# Reshaping a minibinder for a DUF1659 protein

Our target is a DUF1659 domain-containing protein from Clostridium.

Here is its sequence: MAITNTKNNTALVIKYTKGQNQDGSPKIQSQKFSKVSGSATDEEIYNLGIVIGSVLISEPTEIKKLDDYTLNEG

And here is our starting minibinder: DENEEEVEQKADISNMPKQVKENAKVIKEVQKEAKKARKKGKSKKAWRKLLKKLKKKVKKYGAKALGLQVLYNALVLILQ

The predicted pose of the binder on its target:
Amino acid sequence: MAITNTKNNTALVIKYTKGQNQDGSPKIQSQKFSKVSGSATDEEIYNLGIVIGSVLISEPTEIKKLDDYTLNEG
Amino acid sequence: DENEEEVEQKADISNMPKQVKENAKVIKEVQKEAKKARKKGKSKKAWRKLLKKLKKKVKKYGAKALGLQVLYNALVLILQ
């Protein structure tokens, strides 16, 4: 069995709190940047997330890297 | 998860690490102003001033300021 993958895309997601719901729980706002270089290292992507996050209303609670793959028969 | 709203930014940010380095002084100025605005609490007036300043820099520098454009877009979402 020879299954391979093809990396289609890398995205950066930054989550932070922006306001409150009516019950007082925090509202979570996320911004997804859908095109990040596939060759960027985790450190570069994280540092980019920190730079973008520094201008948000609150500090990010989560910085995520999302990789999208297609699985194929090799 | 149920309390989460996601906004997608489709801009290609693949060159942004390089542009952050090239615009380091302007980005640091923006970061300092954002930190001050956070310390002043929930006042949208300080954030709107920062948004206007950043918009002028993005318009002035055009394509050379793509990293500033990403920061501007992130700020717009704060004010909505």

Every complex we discuss is a computed model, and every binding outcome is a prediction drawn from those models, with nothing measured.

## 1. R38D

We begin in the binder's first helix, changing Arg38 to aspartate. We can't say what the arginine touches, because the starting design has no reliable placement on the target.

Against the target, the R38D form is predicted to perform worse than the parent sequence. The mutant can't be placed reliably either, so contacts offer no explanation. We keep the starting design.

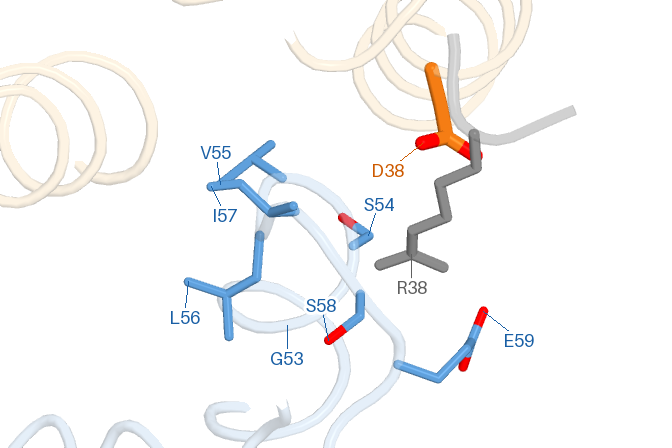
R38D is shown with target residues Gly53 through Glu59, with the old side chain gray, the new one orange and the target's residues blue. In every panel, a dashed line is a polar contact in that particular model; the description keeps to bonds found in a majority of the models.

## 2. E8I/M16L/R38E

Now Glu8, in the binder's strand, becomes isoleucine, while Met16 and Arg38, in its first helix, become leucine and glutamate. Their original partners are unknown.

Next to the parent sequence, this variant is expected to bind worse. With an uncertain pose and three simultaneous mutations, we can't assign a cause.

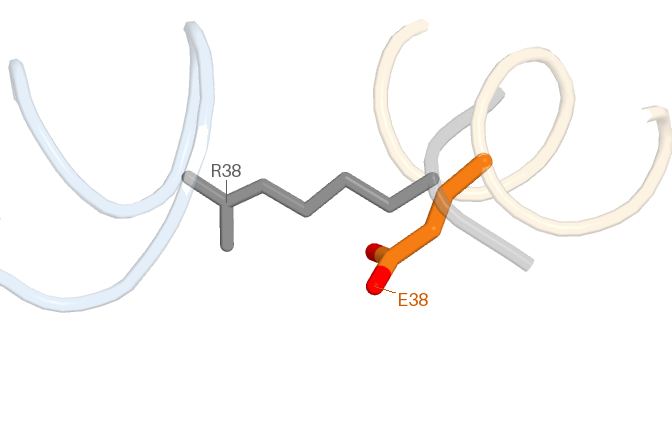
R38E is shown with the old binder laid onto the new pose, and no target residue near enough to draw.

## 3. G67I

Let's move to the binder's third helix and replace Gly67, whose contacts are also unknown, with isoleucine.

The prediction for G67I is highly favorable, and this mutant becomes the parent sequence. We now have a pose to interpret, although Ile67 only grazes the target's Leu48. That alone hardly explains so large a gain. Replacing a flexible glycine may steady the helix while extending its hydrophobic face.

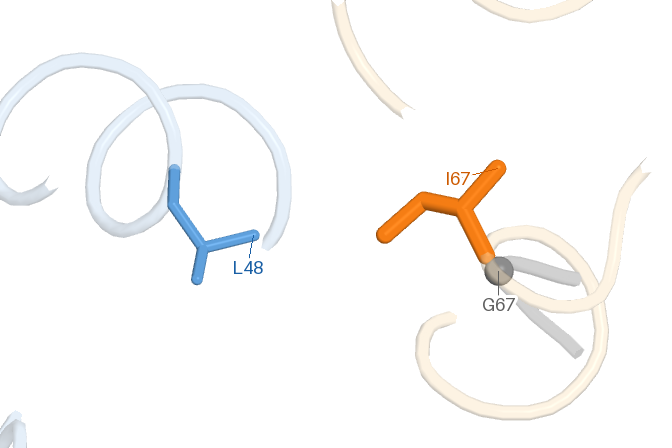
G67I is shown beside the target's Leu48.

## 4. Q9D/P17Y/L75W

The binder's loop residue Gln9 hydrogen-bonds to target Gln31, pairs with the backbone of Lys32 and rests on Phe33. Pro17, in the first helix, sits against target Val36 and Leu48, and Leu75, in the third, brushes target Val55. They become aspartate, tyrosine and tryptophan.

Carrying these mutations, the binder forms a far weaker predicted interaction than the parent sequence. Asp9 keeps backbone pairing but loses the Gln31 bond. Tyr17 leaves Val36 and lies across Ser37, Ala40, Glu44 and Leu48, while Trp75 presses on Val55. Binder Lys21 also loses its salt bridge to target Glu44. The bulky rings may push the helices out of position, though we can't separate their effect from Asp9's.

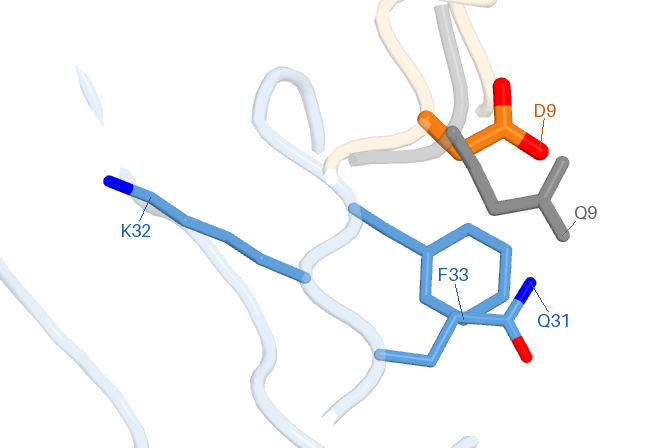
Q9D is shown with target Gln31, Lys32 and Phe33.

## 5. I78E

Near the end of the binder's third helix, Ile78 lies against target Tyr16, Leu56 and Ile57. We make it glutamate.

In the model, the I78E form performs on a par with the parent sequence, which we keep. Glu78 retains those neighbors and adds hydrogen bonds with target Tyr16, Lys18 and the backbone of Ile57, while binder Gln31 loses its bond to target Ser54. The new bonds may only just repay the cost of partly burying a charge.

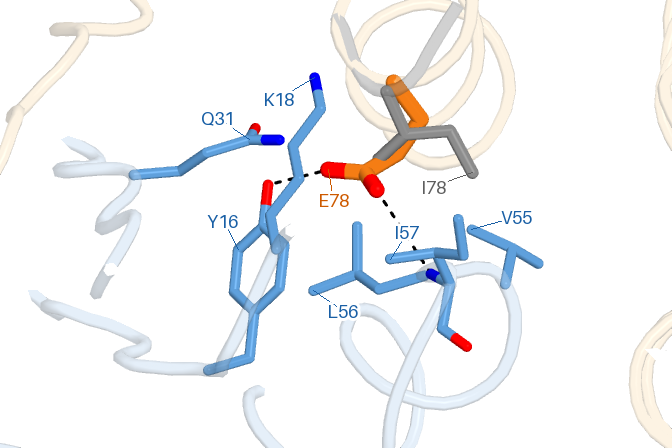
I78E is shown among target residues including Tyr16, Lys18, Leu56 and Ile57.

## 6. S14Q

The binder's loop residue Ser14 pairs its backbone with target Lys35 and Ser37 and leans on the latter. Here it becomes glutamine.

Next to the parent sequence, the S14Q variant is predicted to bind equally well, and serine stays. The contacts are unchanged, which makes sense if the backbone is doing most of the work.

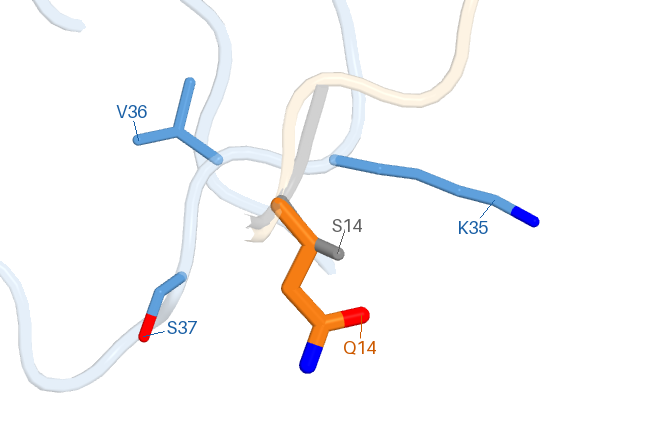
S14Q is shown with target Lys35, Val36 and Ser37.

## 7. A11G/I13F/I78E

In the same binder loop, Ala11 has no lasting partner, while Ile13 touches target Phe33 and Val36 and pairs with the backbone of Lys35. They become glycine and phenylalanine, and Ile78, beside target Tyr16, Leu56 and Ile57, again becomes glutamate.

The computed effect is favorable, and all three mutations enter the parent sequence. Gly11 lightly meets target Ser34 and Lys35, Phe13 keeps the isoleucine's contacts, and Glu78 bonds to target Tyr16 and Lys18. Since I78E alone is neutral, the loop mutations probably contribute, perhaps because glycine lets the loop settle closer.

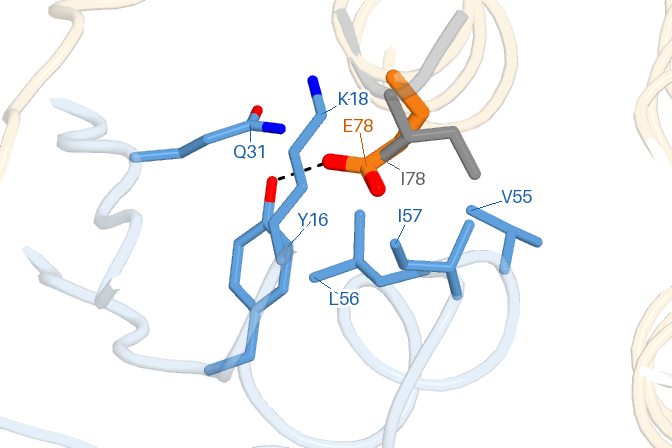
I78E is shown with target Tyr16, Lys18, Gln31 and Val55 through Ile57.

## 8. E8M/S14R/I67T

The binder's Glu8 lies against target Lys32 and hydrogen-bonds to Ser34. Ser14 meets target Lys35 and Ser37, and Ile67 grazes target Leu48. We substitute methionine, arginine and threonine.

With these mutations, the modelled interaction is weaker than that of the parent sequence. Met8 loses the Ser34 bond, Arg14 maintains backbone pairing, and Thr67 makes no lasting contact. Plausible costs are the loss of an acid near Lys32 and a more polar side chain facing Leu48.

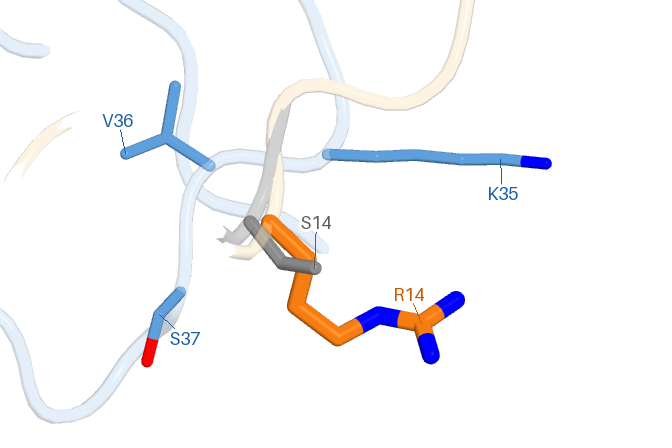
S14R is shown with target Lys35, Val36 and Ser37.

## 9. L71A

Leu71, in the binder's third helix, nestles against Val51, Ile52 and Val55 on the target's helix. We shorten it to alanine.

Against the target, the L71A form is predicted to perform worse than the parent sequence. Ala71 reaches only Val55, and although binder Ile67 picks up Val51, that apparently doesn't compensate. This single mutation suggests that the patch needs a hydrophobic side chain big enough to cover it.

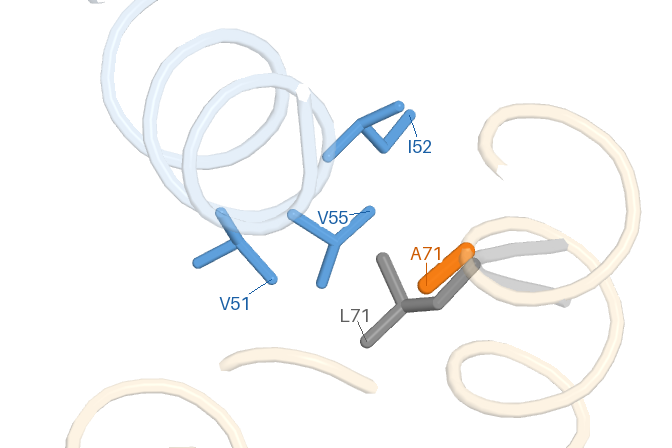
L71A is shown with target Val51, Ile52 and Val55.

## 10. R38M

Back to the binder's Arg38, which now hydrogen-bonds to the target backbone at Gly53, Leu56 and Ser58 and forms a salt bridge with Glu59. We try methionine.

The R38M variant is expected to bind about as well as the parent sequence, so arginine stays. Yet Met38 gives up all those bonds and merely brushes target Ile57. Perhaps these polar contacts gain little over contacts with water.

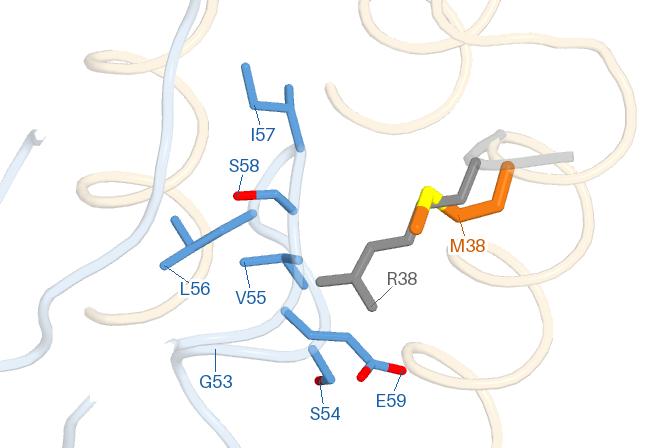
R38M is shown with target residues Gly53 through Glu59.

## 11. S14L/A34G/V70E

The binder's Ser14, beside target Lys35 and Ser37, becomes leucine. Ala34, touching target Val55 from the first helix, becomes glycine. Val70, touching target Phe33 and Ile52 from the third, becomes glutamate.

Relative to the parent sequence, the prediction is unfavorable. Leu14 still pairs through its backbone, but Gly34 only skims target Ser54, and Glu70 loses both hydrophobic partners. A charge probably suits that nonpolar site poorly, and glycine may also loosen the first helix.

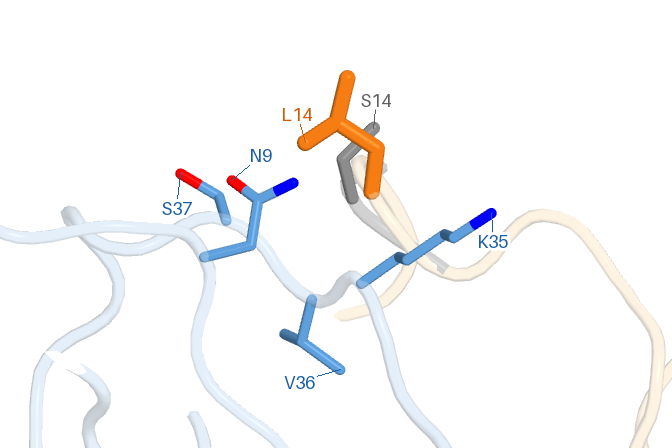
S14L is shown with target Asn9, Lys35, Val36 and Ser37.

## 12. E8R/V30E/I67E

The binder's Glu8, next to target Lys32 and Ser34, becomes arginine. Val30 in the first helix and Ile67 in the third, which lightly touch target Val55 and Leu48 respectively, both become glutamate.

Carrying this set, the binder forms a far weaker computed interaction than the parent sequence. Arg8 puts a positive charge near Lys32 and loses the Ser34 bond, and neither glutamate holds a contact. Repulsion on the strand and charges beside the hydrophobic patch may well add up.

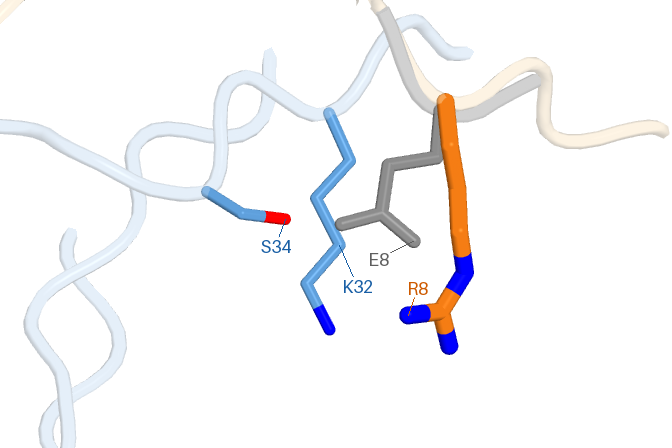
E8R is shown with target Lys32 and Ser34.

## 13. S14W/A74T/E78Y

Here tryptophan replaces binder Ser14, beside target Lys35 and Ser37. In the third helix, threonine replaces Ala74, whose backbone bonds to target Gln31, and tyrosine replaces Glu78, which contacts target Tyr16, Lys18, Leu56 and Ile57.

This form is predicted to perform on a par with the parent sequence, and we don't adopt it. Trp14 adds target Val36, Thr74 adds target Ile52, and Tyr78 trades the Tyr16 hydrogen bond for one to the backbone of target Ser58. Losses elsewhere, including binder Ala34 leaving target Val55, may cancel these gains.

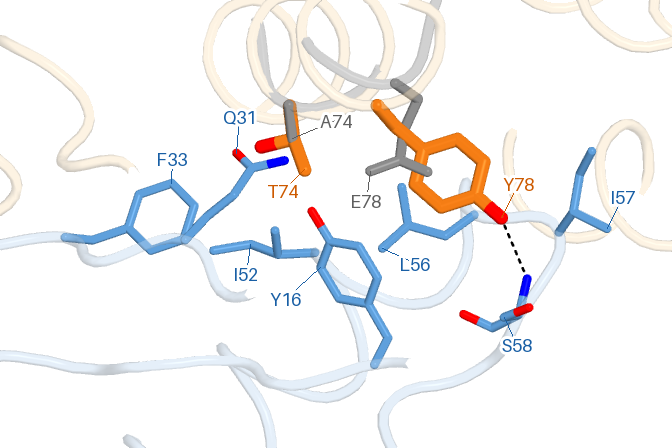
E78Y and A74T are shown with target residues including Tyr16, Gln31, Ile52 and Ser58.

## 14. S14M/K21E/Q31N

Binder Ser14, still against target Lys35 and Ser37, becomes methionine. In the first helix, Lys21, salt-bridged to target Glu44, becomes glutamate, and Gln31, resting on target Ser54, becomes asparagine.

Next to the parent sequence, this variant binds equally well in the model, so nothing carries forward. Met14 keeps backbone pairing, Asn31 hydrogen-bonds to Ser54, and Glu21 faces a like charge. Either that salt bridge matters little or the other mutations offset its loss.

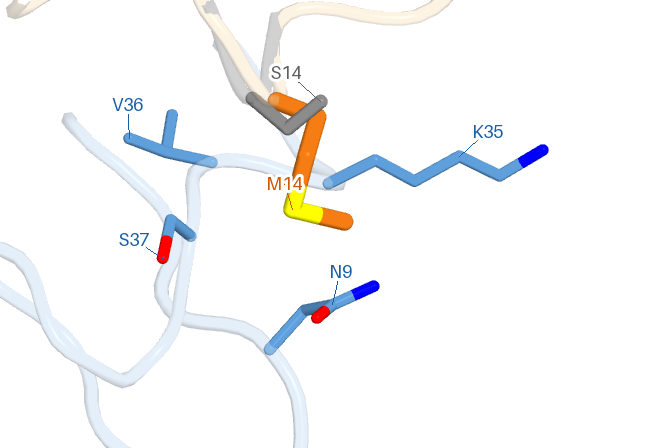
S14M is shown with target Asn9, Lys35, Val36 and Ser37.

## 15. F13V/S14T/E78S

In the binder's loop, Phe13 touches target Phe33 and Val36, Ser14 touches target Ser37, and both pair with the backbone of Lys35. They become valine and threonine. Glu78, bonded to target Tyr16 and Lys18, becomes serine.

The predicted effect is favorable, and this mutant is our new parent sequence. Val13 keeps both hydrophobic partners but loses its backbone bond. Thr14 pairs with Lys35 and Ser37 and also offers its hydroxyl to the Lys35 backbone. Ser78 touches target Tyr16 and Leu56 and bonds to the backbone of Ile57. Small hydroxyl side chains may fit these backbone sites neatly, but no single mutation can claim the gain.

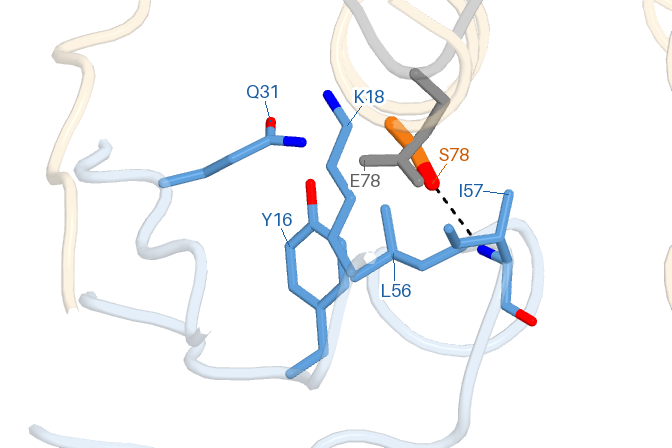
E78S is shown with target Tyr16, Lys18, Gln31, Leu56 and Ile57.

## 16. E6H/P17V/W47I

Glu6, on the binder's strand, lies against target Ser30 and Lys32. Pro17 fits among target Val36, Ala40, Glu44 and Leu48, and Trp47, in the second helix, covers target Leu56 and Ile57. They become histidine, valine and isoleucine.

With these mutations, the binder's predicted interaction is weaker than that of the parent sequence. His6 hydrogen-bonds to Ser30 but leaves Lys32, Val17 retains only Glu44 and Leu48, and Ile47 loses steady contact. Reduced packing at several sites is the likely cost.

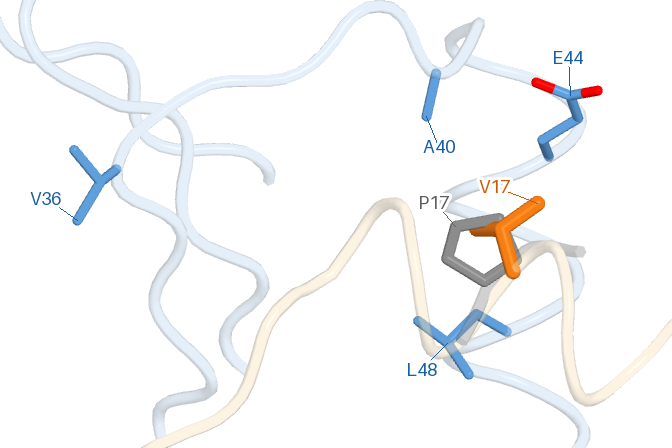
P17V is shown with target Val36, Ala40, Glu44 and Leu48.

## 17. Q9I/Q31Y/L50E

The binder's Gln9 hydrogen-bonds to target Gln31, and the binder's own Gln31 bonds to target Ser54. Leu50, in the second helix, brushes target Val55. We substitute isoleucine, tyrosine and glutamate.

Against the target, this form is predicted to perform far worse than the parent sequence. Ile9 and Tyr31 stay in contact but lose their side-chain hydrogen bonds, and Glu50 finds no lasting partner. Both mutants that replace Gln9 fall sharply, which suggests its bond matters, although each carries other mutations that could be responsible.

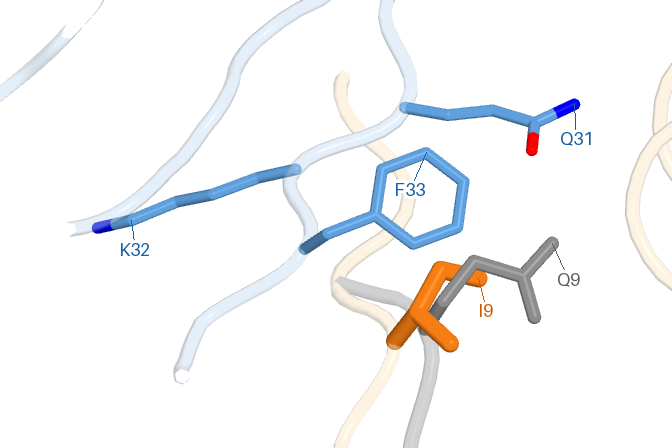
Q9I is shown with target Gln31, Lys32 and Phe33.

## What this target wants

Our best design is mutant 15, which differs from the start by A11G/I13V/S14T/G67I/I78S. It has a confidently modelled interface and is predicted to bind far better than the start.

Here is its sequence: DENEEEVEQKGDVTNMPKQVKENAKVIKEVQKEAKKARKKGKSKKAWRKLLKKLKKKVKKYGAKALILQVLYNALVLSLQ

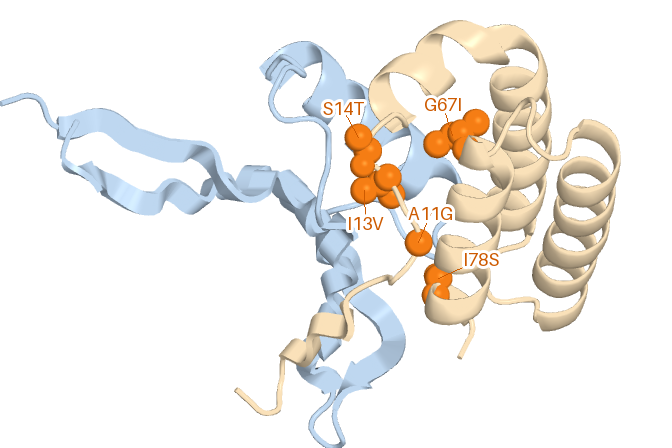
The whole final complex is shown with the target pale blue, the binder pale orange and side chains that differ from the start as orange spheres.

The predictions favor a hydrophobic face against the target's helix, from Leu48 to Val55. Our clearest evidence comes from the binder's Ile67 and Leu71, each tested alone. Combined mutations also support keeping binder Val70 against target Phe33 and Ile52, Pro17 against target Val36 and Leu48, and Trp47 over target Leu56 and Ile57.

They also favor a binder strand and loop that follow the target's backbone from Ile28 to Ser37. On the binder, that means glutamate at 8, glutamine at 9 and a hydrophobic residue at 13, with glycine at 11 in the best designs. Positions 14 and 78 accept varied side chains, with threonine and serine in the best combination, and Arg38 can give way to methionine despite its polar bonds.

What should we avoid? The predictions argue against shrinking binder Leu71 or leaving glycine at 67. More tentatively, they argue against replacing Gln9, putting a positive charge beside target Lys32, and placing acids at binder positions 30, 50, 67 or 70, where they would face the target's hydrophobic surface.